Interviewer: The target is a TIGR00725 family protein: MNIGVIGSSVCSNQTYETAVEIGSLIAEQGAVLVCGGRSGVMEGAAEGALKKDGTTVGILPGMDRQQANEFVKYPVATGIGQARNLIVVLNSDVVIAVEGKYGTLSEIALALKHGISVVSLNSWDLSKITLDNSINKFFFKVETAEEAVGKACQLGEKRKR

The starting minibinder is: MDYDDLSDNEKEVAEFILRQILDPPSVSAEFFDAIEAFDEQLDAGEITDSEIRAAIRAIEAAN

A model of the two together, with the target as the first chain:
């Protein structure tokens, strides 16, 4: 199972630690972490997963794999800039969004467009932006890292079956 | 971000991004780079309403 984690490249220490907890829980479930490979939420999630001997895949915007944060075990250069966000999403069975701004919103939209569920932890609340149930049925709001990973595993299991 | 706490212009950016991605046709690669540029402005702080309006025009033009 591949669990994508998205969020801002600039975040508070508290948000970073939340991302670490999510990454640790993903690895404890035996799932693969997929992220953008850069800083902030991406780095925290990769750190948490790698420290639990999890698999971390980083899909980078640039041409140089060495631009990945130190916790990405398998960096992938793309050279396509932020359009790489589509590759993060398409290689995820489910996505967890941790806070974030408009880049994170675009990744949420990409996931939902392709029928990939999004679990929102302190991120956007899509029900306040659109009433389209064909989209909102793939969007889930949670309150804790444990709820986020538990829900993500449940949703990812259904998709793979 | 909490959508209810956003300014009208910030809400417009969110709604525009959703419409452009969810509705055919697909968006350009430059669209996503323009969104990242806007996030960088927000991260730097002290953004004005005129700068937010300029950001939505830049995102639209990139598409």
């Amino acid at each position: 199972m591949n669990i994508g984690v998205i969020g801002s490249s600039v975040c508070s220490n508290q948000t970073y630690e939340t991302a670490v907890e999510i990454g640790s829980l993903i690895a404890e479930q035996g799932a693969v972490l997929v992220c953008g490979g850069r800083s902030g939420v991406m780095e925290g999630a990769a750190e948490g997963a790698l420290k639990k001997d999890g698999t971390t895949v980083g899909i980078l915007p640039g041409m140089d794999r060495q631009q990945a944060n130190e916790f990405v075990k398998y960096p992938v250069a793309t050279g396509i800039g932020q359009a790489r966000n589509l590759i993060v999403v398409l290689n995820s069975d489910v996505v967890i969004a941790v806070e974030g701004k408009y880049g994170t919103l675009s990744e949420i939209a990409l996931a939902l467009k392709h029928g990939i569920s999004v679990v929102s932890l302190n991120s956007w609340d899509l029900s306040k932006i659109t009433l389209d149930n064909s989209i909102n049925k793939f969007f889930f709001k949670v309150e804790t890292a444990e709820e986020a990973v538990g829900k993500a595993c449940q949703l990812g299991e259904k998709r793979k079956r | 971000m909490d959508y209810d706490d956003l300014s009208d212009n910030e809400k417009e950016v969110a709604e525009f991004i959703l419409r452009q991605i969810l509705d055919p046709p697909s968006v350009s690669a430059e669209f996503f780079d323009a969104i990242e540029a806007f996030d960088e402005q927000l991260d730097a702080g002290e953004i004005t309403d005129s700068e937010i309006r300029a950001a939505i025009r830049a995102i639209e033009a990139a598409n």

How does it sit?

Designer: Every structure and binding outcome here comes from prediction, not measurement. The binder's first helix lays I17, L18, I21 and L22 against a helical, largely hydrophobic target surface. Its second helix contributes F32, D39 and D43, while its N-terminal loop reaches the target's W124 and K128. Both helices touch the target's Y102.

Interviewer: In the first helix, V13 rests against the target's Y102. Does V13I enhance binding?

Designer: No, predicted binding is unaltered. Isoleucine meets the same ring, and the extra carbon seems to add little. The starting design remains the current lead.

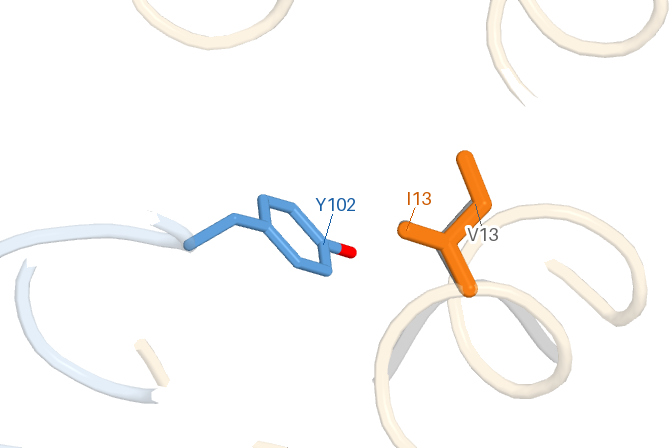
V13I beside the target's Y102, with the old side chain gray, the new one orange and target residues blue. Only one of the repeated predictions is pictured each time, with dashes for its possible hydrogen bonds; the text goes by what most predictions agree on, which may be fewer bonds.

Interviewer: Take A14G, I17V, L18I and F38S together. On the target, A14 touches W124; I17, Y102 and S106; L18, L105, L126 and I129; and F38, Y102. Is binding lower or higher?

Designer: Neither; it is modelled as essentially the same. G14 and S38 give up their packing, but V17 and I18 stay hydrophobic and both meet the target's L105, which may preserve the core.

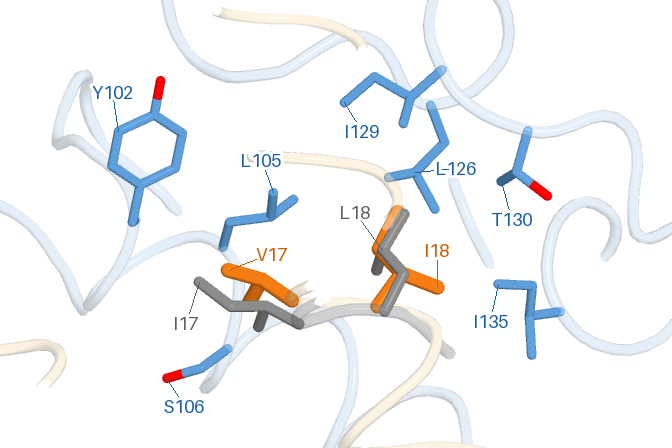
L18I and I17V near the target's Y102, L105, S106 and I129.

Interviewer: Rate L6K, I17T, I21V and I35T for affinity. L6 lies against the target's W124, I17 and I35 against Y102, and I21 against S106, A109 and L110.

Designer: Negative, most likely. The variant has no reliably predicted placement. Making hydrophobic side chains polar or smaller plausibly weakens the core, though no single substitution can be blamed.

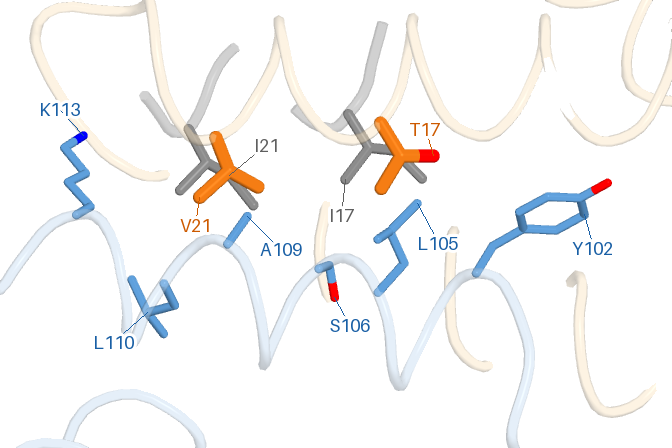
I21V and I17T near the target's Y102, S106, A109 and L110.

Interviewer: The binder's M1 contacts the target's K101, Y102 and W124, and hydrogen-bonds backbone to backbone with G100. Does M1V favour or disfavour binding?

Designer: It does neither in the prediction. Valine keeps only K101, so methionine's other contacts look dispensable.

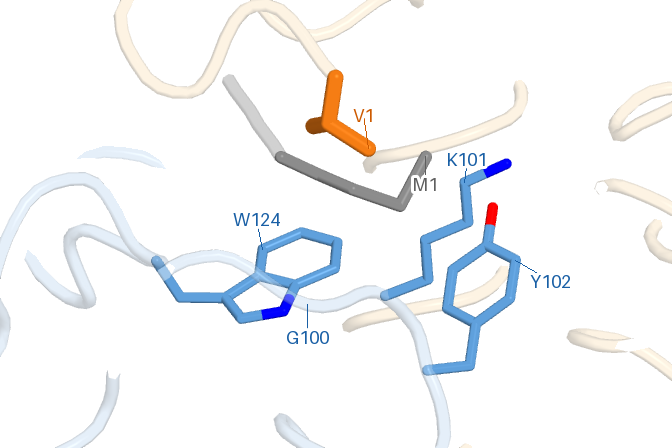
M1V beside the target's G100, K101, Y102 and W124.

Interviewer: Now M1F, with A29S, F38I and L42R in the second helix. A29 grazes the target's A83, F38 and L42 touch Y102, and L42 also meets K101. Does this variant hold on as well?

Designer: No, it is predicted to hold less well, and its position is uncertain. Arginine near the target's K101 could be repelled, but that is only one possibility.

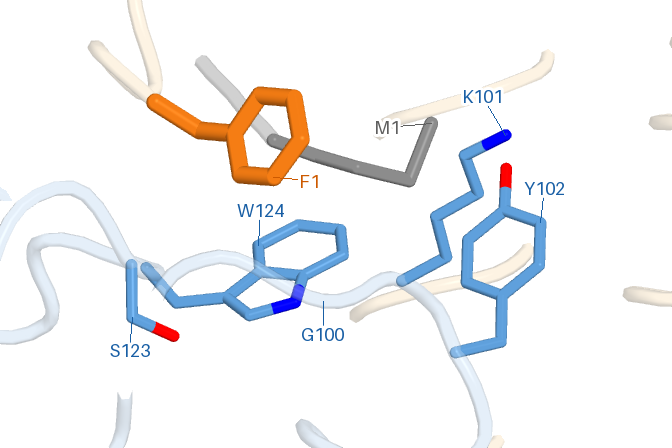
M1F near the target's G100, K101, Y102 and W124.

Interviewer: P24, in the loop between the binder's helices, has no lasting target contact. What would you expect from P24E?

Designer: Expect much stronger binding, probably. E24 and the neighbouring P25 now form backbone hydrogen bonds to the target's K113. Removing proline may free the loop to turn toward that lysine; no salt bridge appears. This variant becomes the current lead.

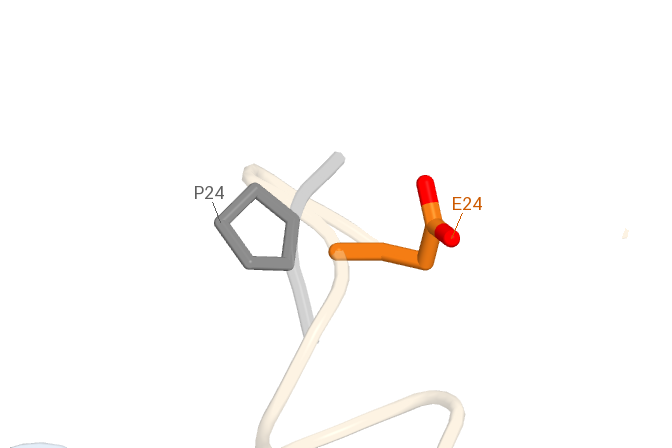
P24E, with no target residue close enough to be drawn.

Interviewer: Do L6M, A14T, E15N and D43G enhance its binding? L6 and A14 touch the target's W124, E15 skims I129, and D43 meets V10 and forms a salt bridge with K101.

Designer: No, they reduce predicted binding. M6 and T14 retain W124, but G43 loses its contacts and the binder's N-terminal loop loosens. The missing charge pair may contribute, as may glycine's poor fit in helices.

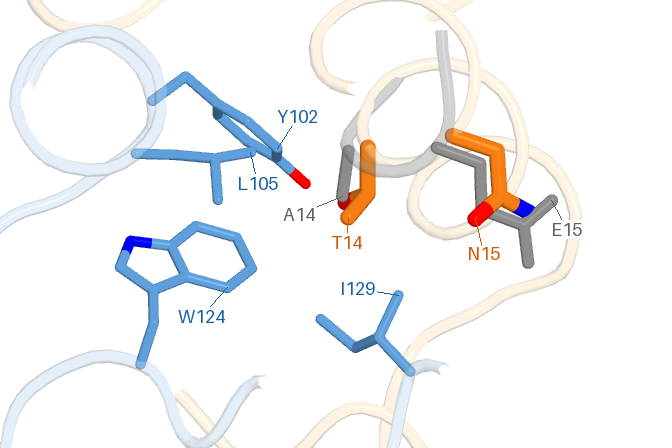
A14T and E15N near the target's L105, W124 and I129.

Interviewer: D33, in the second helix, hydrogen-bonds to the backbone of the target's Q82. Is binding lower or higher after D33E?

Designer: Essentially the same, by prediction. The longer acid keeps that bond and also leans against Q82, without evident benefit.

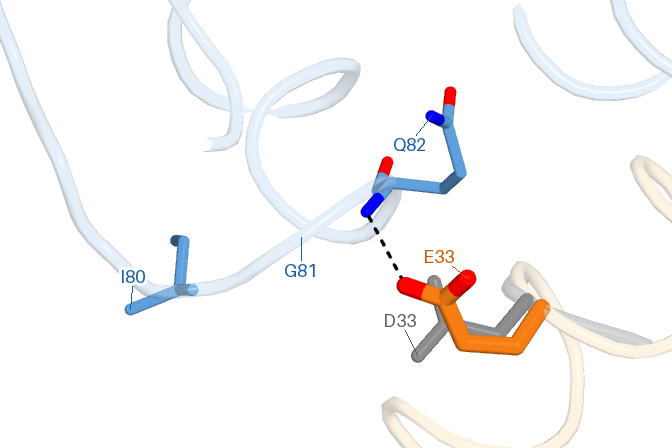
D33E beside the target's I80, G81 and Q82.

Interviewer: Rate A14M, D23N, A34R and F38Y. A14 touches the target's W124 and F38 its Y102; D23 and A34 have no regular partners.

Designer: Null, most likely. M14 also reaches the target's L105 and I129, while Y38 leaves Y102, which the binder's D49 and I52 now contact. Gains and losses may cancel.

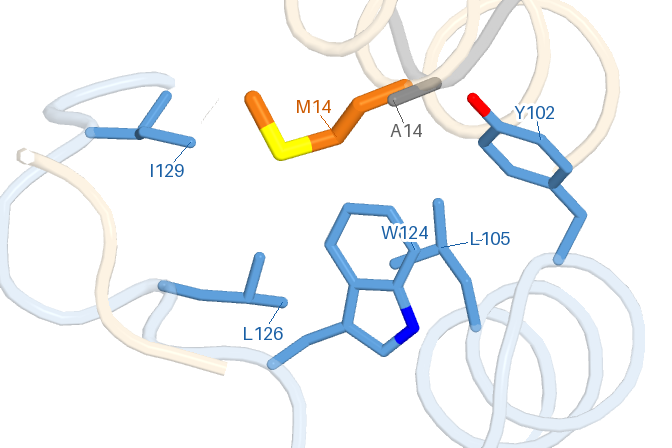
A14M near the target's L105, W124 and I129.

Interviewer: F32 nestles among the target's Q82, A83, S106 and L110. Does F32Y favour binding?

Designer: It neither favours nor disfavours predicted binding. Tyrosine keeps the same neighbours, suggesting that the ring does the packing and the hydroxyl is tolerated. The current lead still carries only P24E.

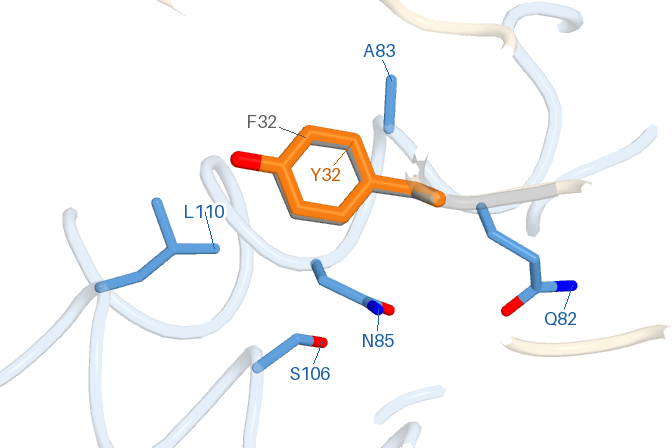
F32Y among the target's Q82, A83, S106 and L110.

Interviewer: Consider M1Y, L6F, D39S and D43E. M1 and L6 touch the target's W124, and D43 pairs with K101. D39 rests against K101 and Y102, hydrogen-bonding to the backbone of Y102 and G103. Does the variant hold on as well?

Designer: No, its predicted hold is far weaker. Y1 and F6 still meet W124 and E43 keeps the salt bridge, but S39 loses the hydrogen bonds. A carboxylate suits the exposed backbone amides at the start of a target helix, so I suspect D39S, although it isn't isolated.

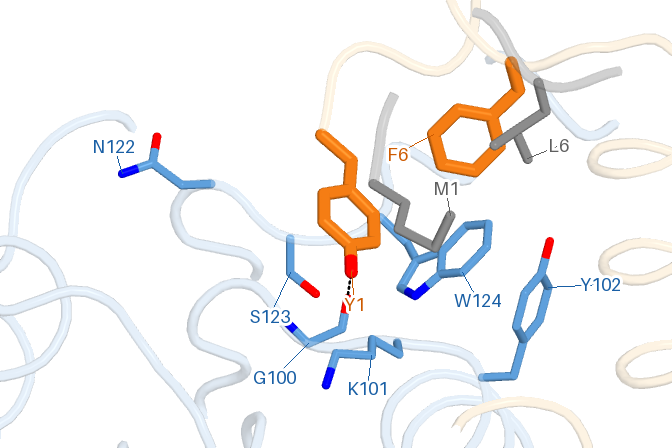
M1Y and L6F near the target's K101, Y102 and W124.

Interviewer: A29 only brushes the target's I80 and A83. What would you expect from A29I?

Designer: Expect roughly unchanged binding. Isoleucine settles against A83, perhaps too peripheral a contact to matter.

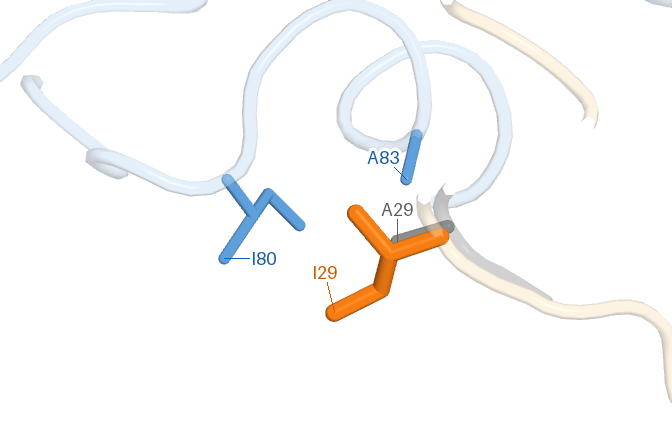
A29I beside the target's I80 and A83.

Interviewer: S26, in the connecting loop, just reaches the target's K113. Does S26E enhance binding?

Designer: No, modelled binding is unaltered. Glutamate finds no steady partner, despite the opposite charge nearby.

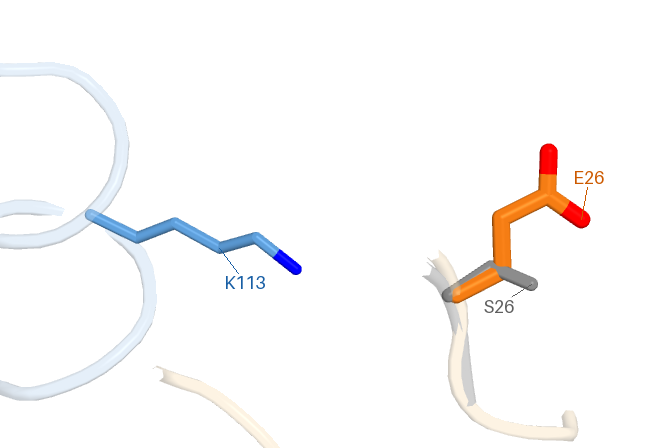
S26E near the target's K113.

Interviewer: In the current lead, the N-terminal loop's D2 forms a salt bridge with the target's K128. Is binding lower or higher after D2A?

Designer: Neither, as computed. The bridge disappears, but the binder's D4 also pairs with K128, possibly making it redundant.

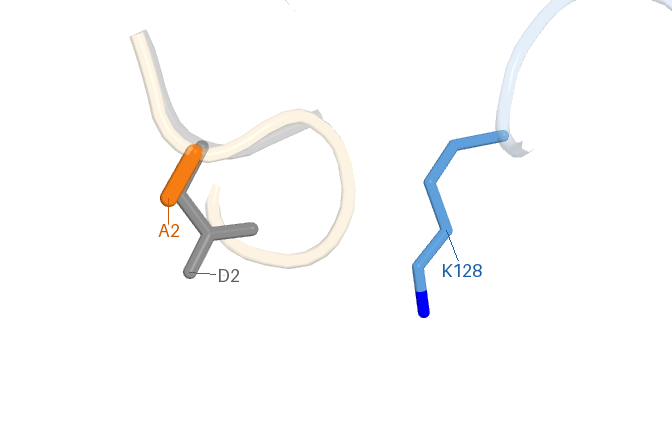
D2A near the target's K128.

Interviewer: E36, in the second helix, lies against the target's Q82. Rate E36R for affinity.

Designer: Null, most likely. Arginine keeps Q82 and approaches the target's R38, yet the like charges bring no apparent penalty. The contacts don't explain that tolerance.

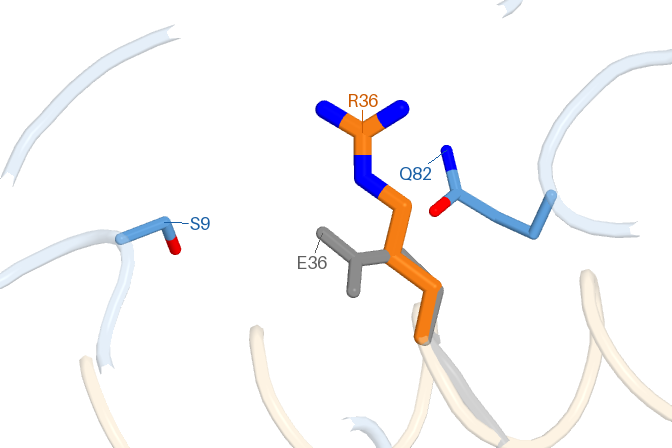
E36R near the target's S9 and Q82.

Interviewer: Now N9D, F32Y, D33E and N63Q together. N9 and N63 make no sustained target contact, F32 occupies its site by the target's A83 and L110, and D33 bonds to Q82. Does this favour or disfavour binding?

Designer: It favours predicted binding, and all these substitutions enter the current lead. Y32 keeps its neighbours, E33 adds packing against Q82, and the binder's L22 gains the target's L112. D9 and Q63 remain uninvolved. Since F32Y and D33E are each neutral alone, the contacts don't settle where the gain comes from.

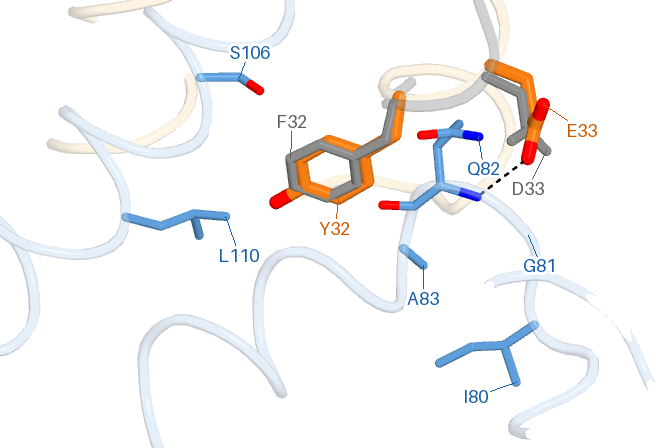
F32Y and D33E near the target's Q82, A83, S106 and L110.

Interviewer: A29 still only grazes the target's A83. With A29F, does the binder hold on as well?

Designer: Yes, just as well in the prediction. The ring covers the target's I80 and A83, but as with isoleucine, added bulk here seems to bring little. The current lead stands.

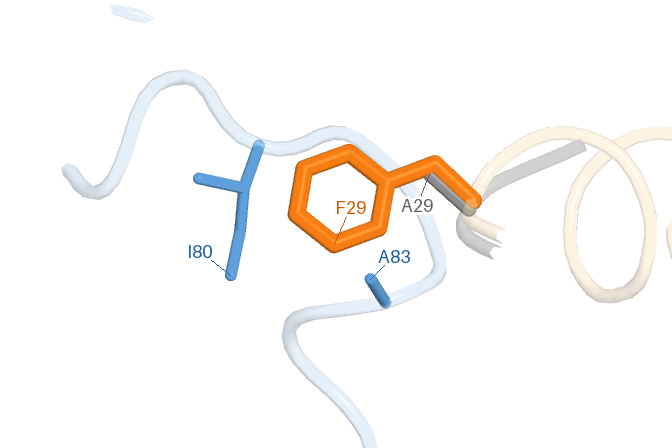
A29F beside the target's I80 and A83.

Interviewer: Which design comes out best overall?

Designer: The one carrying N9D, P24E, F32Y, D33E and N63Q, with a confidently modelled interface and far better predicted binding than the start: MDYDDLSDDEKEVAEFILRQILDEPSVSAEFYEAIEAFDEQLDAGEITDSEIRAAIRAIEAAQ

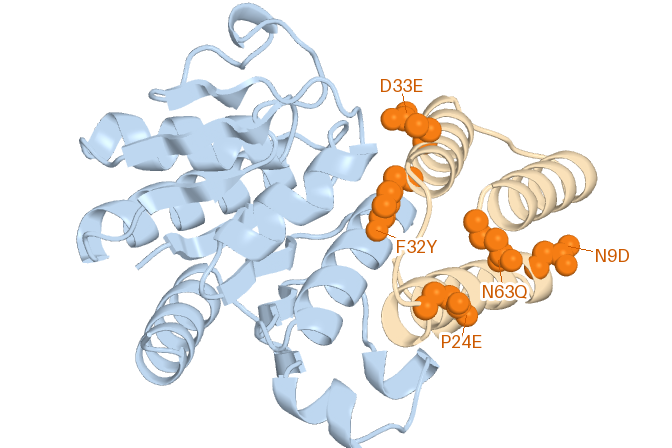
The final complex, with the target pale blue, the binder pale orange and side chains that differ from the start as orange spheres.

Interviewer: What does this target want from a binder?

Designer: The predictions favour hydrophobic side chains at binder positions 17, 18, 21 and 22, against the target's L105, A109, L110, I129 and I135, and an aromatic ring at 32. The target's Y102 is surrounded by binder residues including V13, I35 and L42. Aspartate at 39 bonds to the target's backbone there, and an acid at 43 pairs with its K101. The clearest single gain comes from glutamate replacing proline at 24, with the loop's backbone engaging the target's K113.

They discourage making the core polar, removing the acids at 39 and 43, or putting arginine at 42, though each warning rests on combined substitutions. Extra bulk at 13 or 29 and charge changes at 2, 26 or 36 make little predicted difference.